Mutations in a minibinder designed against YeaZ

The target is the universal bacterial protein YeaZ.

Target sequence: MKTAVDIVVITLTSPLHVGIYENNQRIKTFQTTEQTSEALPLLFRDILKEYQPARLFFARGPGSFMAIKITYIFLKTLSLTLQIPLLACDGFLFNEGNPIRAMRNLYFVKKEGVISTERFAHEYAQNFSLPEVLEESYFNHDNEPLYMLPAV

Starting binder sequence: LSEEALEVIFELFEELVDDVRRMNEKIEEKMEKARDEEERERVEEEERRQLREQIRKMERLVERAKKLLGQ

Backbone model:
């Protein structure tokens, strides 16, 4: 009865993004500057009235520990409750590989598949976007939050 | 799964948020004080353990709520 969909969640920075996908095509998006802990239950109440989730996808980090942890707990609970997969990838898929802010002038960077930190004098905008096409091969079941404070 | 059961689950999640925030503050403090890579790895392992315990707690609360609602 309800449409079966995949759901992609990005909460690495504000605004957060949630995308609804049918047959790997993005059919609907949500964006909000509200706190992750308030936004996810509100959005998912609405989503679950209209759609039947088949798989959940999210950006596991690097980024804010609190927002990522809250997202993980919420999505993992839903995954277990509904008995559907939770898949993840790092956040660089959603920002064209640009630096992700860690703190002040320190950024996470990804070069040749390796995530490290680097200081920049120039500020990088923290813009994340949902893909138009869901490429599931970029995600896997290694879905626990990526706890990178910078270490070599 | 009924709408009532899902709403209870969302309410349980919302009640958990303050506990998660407090735990996160402790882990971040320990990470800032870590002196070397070995200490950072231990703090990360502690965090992963706590996260898994939170998930198990949610699983138990969800299961009890489903039983109370006859589901």
């Amino acid at each position: 009865m309800k449409t079966a969909v995949d759901i992609v969640v990005i909460t690495l920075t504000s605004p957060l993004h949630v995308g609804i996908y049918e047959n790997n095509q993005r059919i609907k998006t949500f964006q909000t500057t509200e706190q992750t802990s308030e936004a996810l239950p509100l959005l998912f109440r609405d989503i679950l009235k209209e759609y039947q989730p088949a798989r959940l996808f999210f950006a596991r980090g690097p980024g804010s520990f609190m927002a990522i942890k809250i997202t993980y707990i919420f999505l993992k609970t839903l995954s277990l409750t509904l008995q559907i997969p939770l898949l993840a990838c790092d956040g660089f898929l959603f920002n064209e590989g640009n630096p992700i802010r860690a703190m002040r002038n320190l950024y996470f960077v990804k070069k040749e598949g390796v995530i490290s930190t680097e200081r920049f004098a120039h500020e990088y905008a923290q813009n994340f976007s949902l893909p138009e096409v869901l490429e599931e091969s970029y995600f896997n079941h290694d879905n626990e939050p990526l706890y990178m404070l910078p270490a070599v | 799964l009924s709408e009532e059961a899902l709403e209870v689950i969302f309410e349980l999640f919302e009640e958990l948020v303050d506990d998660v925030r407090r735990m996160n503050e402790k882990i971040e403090e320990k990470m800032e004080k870590a002196r070397d890579e070995e200490e950072r790895e231990r703090v990360e392992e502690e965090e992963r353990r706590q996260l898994r315990e939170q998930i198990r707690k949610m699983e138990r609360l969800v299961e009890r709520a489903k039983k109370l609602l006859g589901q």

All structures and binding effects described here are predicted by computation, not measured in a laboratory.

The first step applies Asn24His to the starting binder, which serves as the template, the best design so far. Predicted binding goes down. In the binder's first helix, Asn24 packs against the target's Met66 and Lys69 and hydrogen-bonds to the latter. Histidine keeps these contacts and adds Phe65, but the binder's Phe10 and Val17 lose hydrophobic packing. The larger ring may disturb how the helix sits.

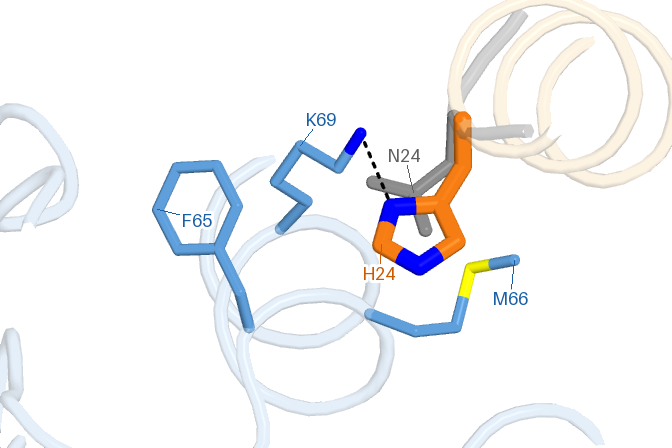
Asn24His beside the target's Phe65, Met66 and Lys69, with the old side chain gray, the new one orange and target residues blue. Throughout, dashed lines are the polar contacts of just the one model drawn; only those that persist from model to model count as bonds in the text.

Asn24His, Glu47Ala and Leu68Glu together are a predicted loss for binding. His24 now has no contact with the target's Lys69. In the second helix, Ala47 gives up glutamate's salt bridge to that lysine and its hydrogen bond to the target's Tyr147, while position 68 stays clear of the interface. Leaving Lys69 without these polar partners is a plausible cost.

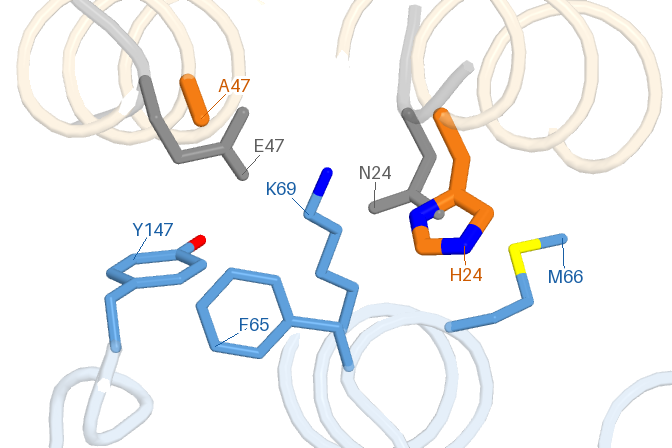
Asn24His and Glu47Ala with the target's Phe65, Met66, Lys69 and Tyr147.

The model suggests that Leu6Val, Leu16Met and Arg52Glu leave affinity lower than before. Val6 still packs against the target's Leu48, and position 16 loses only a marginal contact. Glu52 replaces a salt bridge to the target's Glu144 with neighboring negative charges, making repulsion a likely but untested explanation.

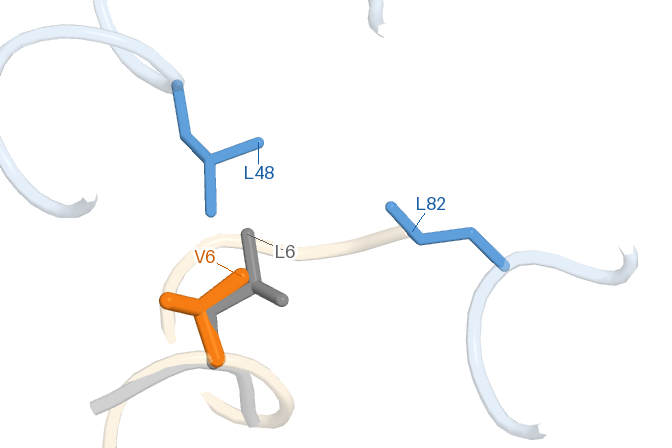
Leu6Val with the target's Leu48 and Leu82.

The binder with Ile55Glu is predicted to be a far weaker hit than the template. Ile55, in the second helix, packs against the target's Tyr72, Ile73 and Lys76. Glutamate loses all of this and lies near the target's Glu144, and contacts along the first helix also fall away. The site appears to need a nonpolar side chain.

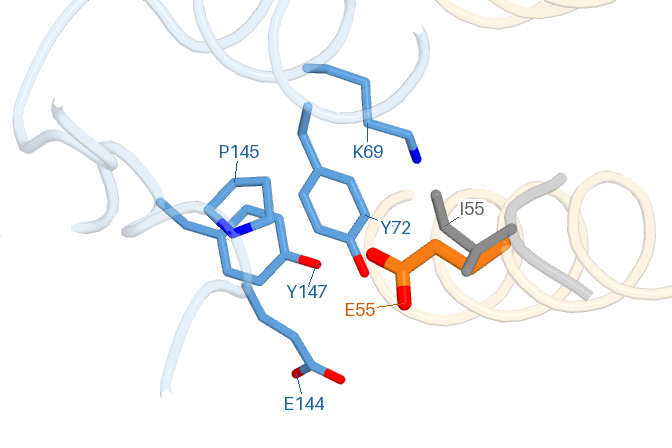
Ile55Glu, with the old binder overlaid on the new pose, near the target's Lys69, Tyr72, Glu144, Pro145 and Tyr147.

With Leu6Ile, Glu14Asp and Arg21His, predicted binding drops sharply. Ile6 and His21 retain their packing on the target's Leu48 and Met66, respectively. Asp14 loses glutamate's salt bridge to the target's Arg45 and only grazes Pro41. It keeps the charge but may lack the reach, although its share of the loss is not isolated.

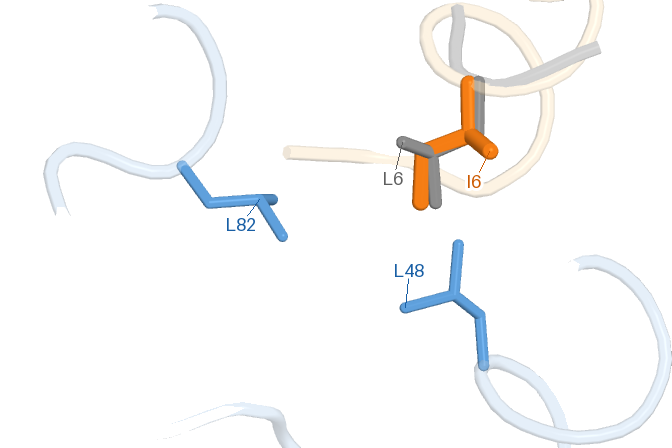
Leu6Ile with the target's Leu48 and Leu82.

Leu6Tyr counts as a loss for modelled binding. Near the start of the first helix, tyrosine keeps leucine's contact with the target's Leu48 and extends to Leu82. However, the binder's Phe10 loses that same Leu48, and its Glu14 loses the salt bridge to Arg45. The hydroxyl-bearing ring may fit this nonpolar patch awkwardly.

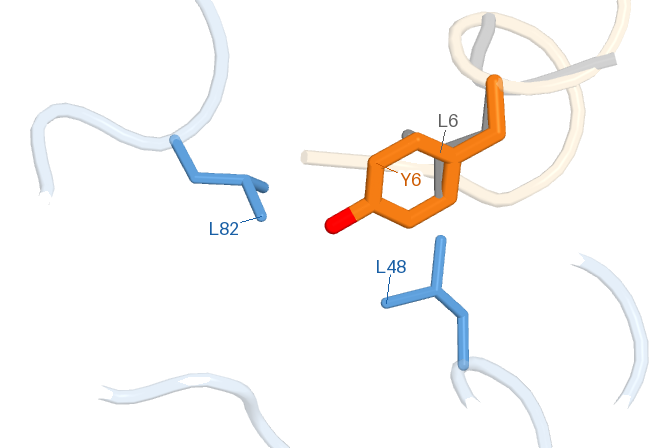
Leu6Tyr with the target's Leu48 and Leu82.

According to the model, Ile9Arg leaves affinity much lower than before. Ile9 packs against the target's Thr81, and arginine preserves that packing while adding a hydrogen bond. The contacts do not explain the loss, though partly burying a charge could be costly.

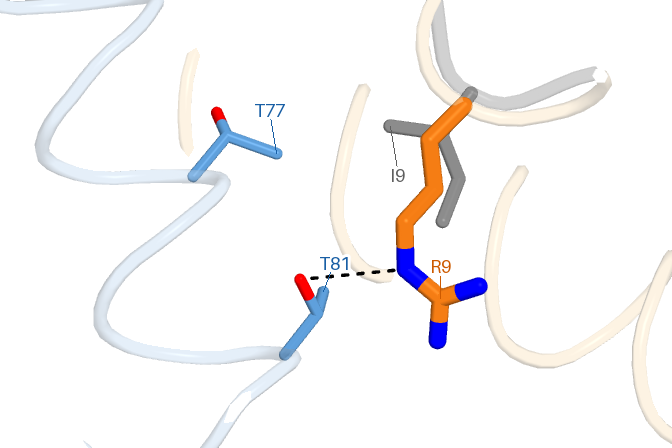
Ile9Arg with the target's Thr77 and Thr81.

The Glu28Asp binder is expected to be a weaker hit than the template. Glu28, late in the first helix, only brushes the target's Phe65, and aspartate makes no stable contact. The binder's Val17 and Val20 also lose packing on the target's Ile70. Aspartate favors helices less than glutamate, so the effect may be indirect.

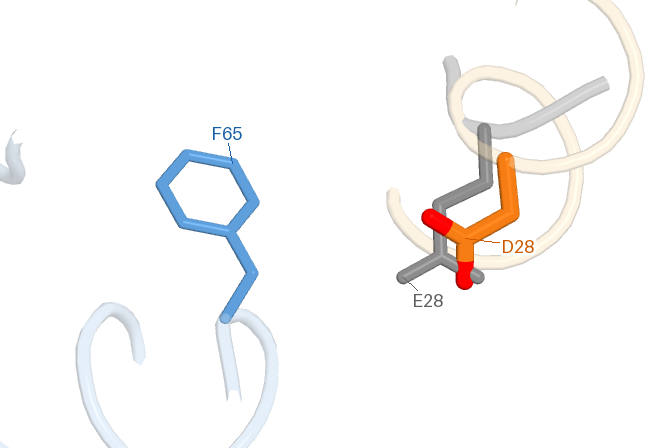
Glu28Asp with the target's Phe65.

With Glu47Ser, predicted binding goes up. Glu47 forms a salt bridge with the target's Lys69 and both packs against and hydrogen-bonds to Tyr147. Serine keeps the packing and meets Lys69 through a hydrogen bond instead. A small, neutral hydroxyl may satisfy the lysine with less crowding and less cost in shedding water. This design becomes the template.

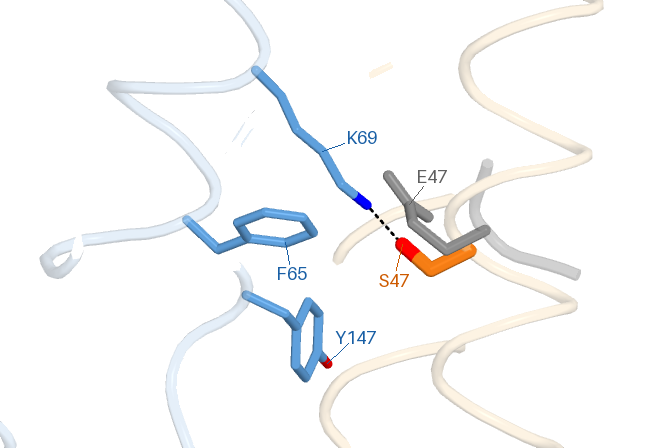
Glu47Ser with the target's Phe65, Lys69 and Tyr147.

Phe13Val, Met31Tyr and Lys66Thr amount to a predicted loss for binding. In the new template, Phe13 spans the target's Pro41, Ile70, Ile73 and Phe74, whereas valine reaches only Phe74 and Thr77. Tyr31 gains just glancing contacts, and Thr66 loses lysine's hydrogen bond to the backbone of the target's Thr81. An underfilled hydrophobic patch probably contributes.

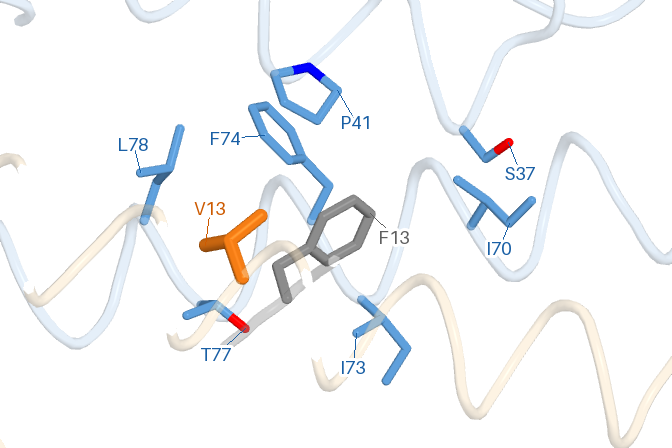
Phe13Val with the target's Pro41, Ile70, Ile73, Phe74, Thr77 and nearby residues.

The model indicates that Val20Leu, Ser47Ile and Arg52Asn leave affinity far lower. Leu20 still packs on the target's Met66 and Ile70 but trades Ile73 for Lys69. Ile47 retains Tyr147 but cannot hydrogen-bond to Lys69, and Asn52 forfeits the salt bridge to Glu144. The lost polar pairings and the added bulk may both matter.

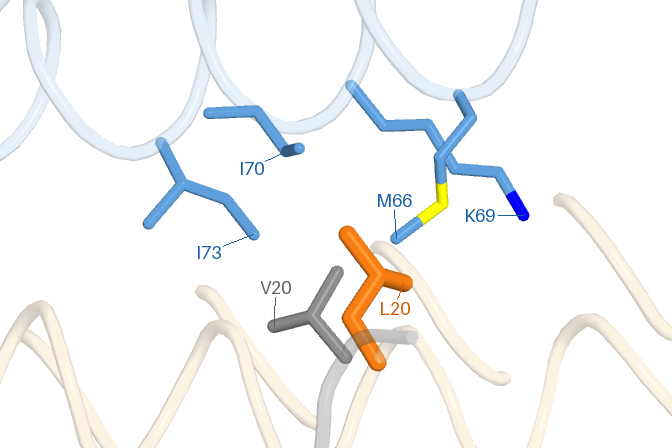
Val20Leu with the target's Met66, Lys69, Ile70 and Ile73.

The binder carrying Glu7Leu, Val20His and Arg21His is a much weaker predicted hit than the template. Leu7 abandons a salt bridge with the target's Arg45, and the binder's Glu14 loses its own as well. His20 exchanges the target's Ile70 for Lys69, while His21 stays on Met66. An unpaired Arg45 and a polar ring on a hydrophobic surface are both possible causes.

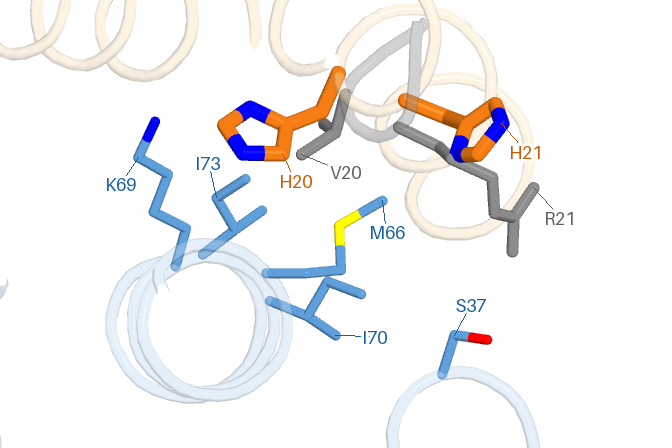
Val20His and Arg21His with the target's Ser37, Met66, Lys69, Ile70 and Ile73.

With Arg40Phe, Met58His and Lys66Thr, computed binding falls steeply. Phe40 loses arginine's faint contacts with the target's Leu149 and Pro150. His58 replaces methionine's packing on the target's Thr77 with a hydrogen bond, and Thr66 again lacks the bond to Thr81. These second-helix mutations cannot be separated, but the new hydrogen bond does not offset the losses.

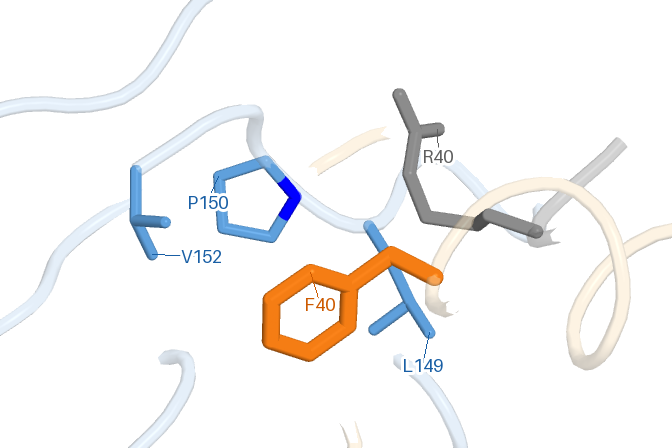
Arg40Phe with the target's Leu149, Pro150 and Val152.

Phe10Ala, Asn24His and Arg40Lys are a large predicted loss for binding. Phe10 packs among the target's Phe44, Arg45, Leu48, Phe74 and Leu78, whereas alanine only skims Arg45, and the binder's salt bridges to that arginine disappear. His24 keeps a hydrogen bond to the target's Lys69, and Lys40 reaches Val152. Emptying the hydrophobic site is the likeliest main cause, though His24 is also unfavorable alone.

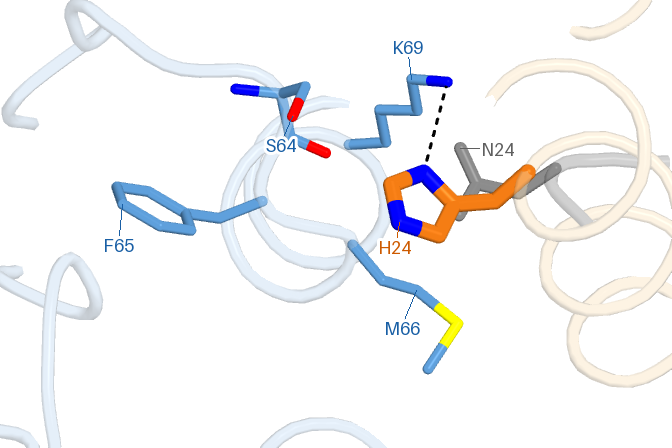
Asn24His with the target's Ser64, Phe65, Met66 and Lys69.

The model suggests that Leu6Phe, Arg48Leu and Gln54Asn leave affinity higher than before. Phe6 extends leucine's contact with the target's Leu48 to Leu78 and Leu82. The binder's Arg48 has no stable contact in this template, but its replacement packs against the target's Glu144 and Tyr147. Asn54 turns a marginal contact with the target's Ile73 into firm packing. Unlike tyrosine, Phe6 brings no hydroxyl to its nonpolar patch, which may help, but no single mutation can be credited. All three pass into the template.

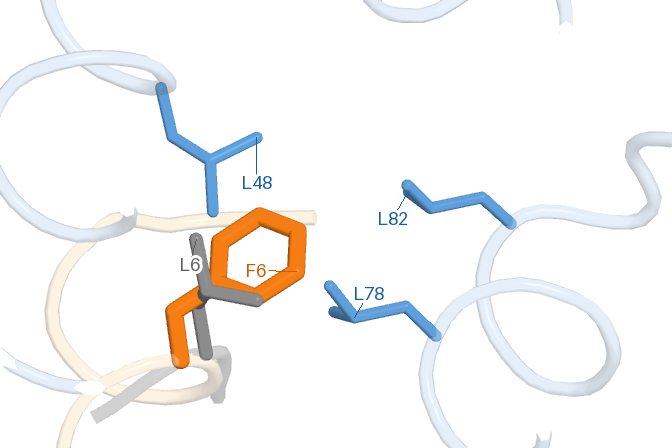
Leu6Phe with the target's Leu48, Leu78 and Leu82.

The binder with Glu59Val is predicted to be a hit comparable to the template. Both side chains pack against the target's Leu80, suggesting that the charge matters little at this second-helix position. The mutation is not retained.

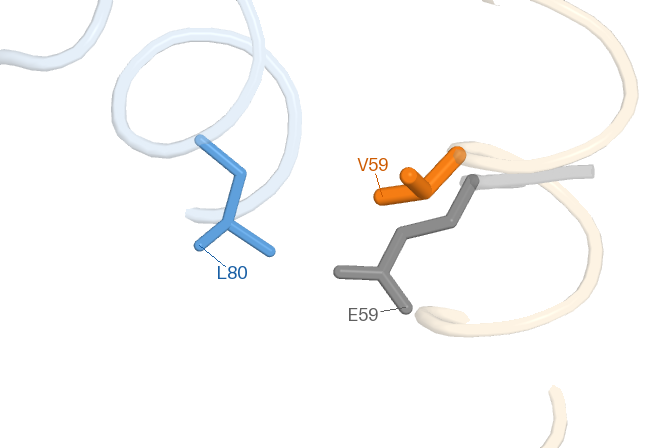
Glu59Val with the target's Leu80.

With Met58Leu, predicted binding goes down. Leucine keeps methionine's contact with the target's Thr77 and adds Lys76 and Leu80. However, the binder's Phe6 loses the target's Leu78 and Leu82, which the binder's Ile9 now touches. The branched side chain may shift the helices into a poorer fit.

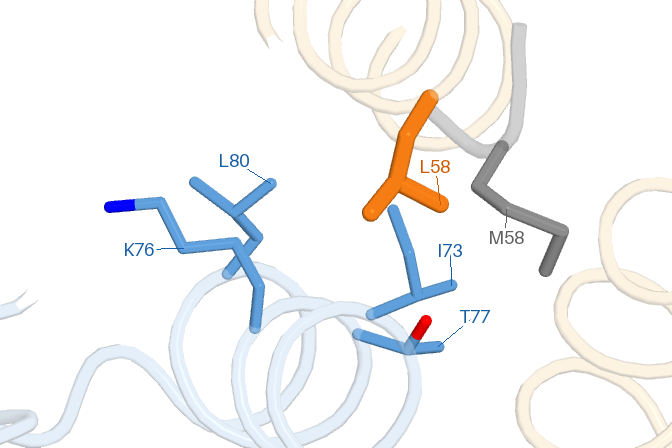
Met58Leu with the target's Ile73, Lys76, Thr77 and Leu80.

The best design overall carries Leu6Phe, Glu47Ser, Arg48Leu and Gln54Asn. It is predicted to bind far better than the starting binder, with a confidently modelled interface.

Final binder sequence: LSEEAFEVIFELFEELVDDVRRMNEKIEEKMEKARDEEERERVEEESLRQLRENIRKMERLVERAKKLLGQ

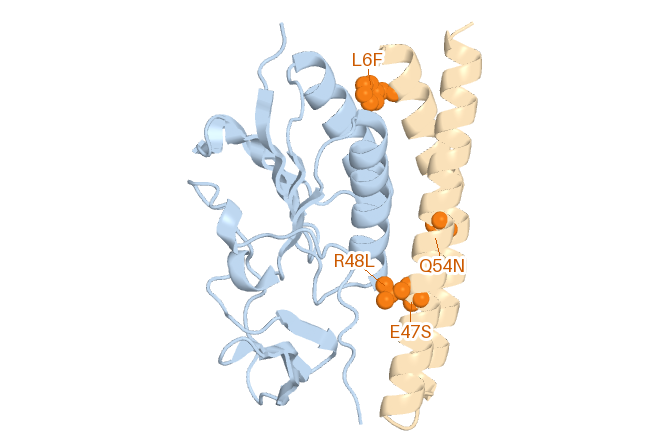
The final complex, with the target pale blue, the binder pale orange and side chains that differ from the start as orange spheres.

Against YeaZ, the predictions favor a hydrophobic core built from both binder helices. Phe6, Phe10 and Phe13 cover the target surface around Phe44, Leu48, Phe74 and Leu78, and the compact Val17 and Val20 meet the target's Ile70. On the second helix, Leu51 and Ile55 pack against the target's Tyr72 and Ile73, the binder's Leu48 rests on Tyr147, and a flexible Met58 suits Thr77. Position 59 accepts either glutamate or valine.

Around this core, the predictions favor glutamates at binder positions 7 and 14 for the target's Arg45, arginine at 52 for Glu144, and the small polar Asn24 and Ser47 for Lys69. They disfavor arginine at 9, glutamate at 55, histidine at 24, tyrosine at 6, aspartate at 28 and leucine at 58. Less certainly, because the mutations occur only in combination, they argue against shrinking Phe10 or Phe13, enlarging Val20, or facing Glu144 with an acid at 52. An added local contact is not enough on its own, and often comes with lost packing elsewhere.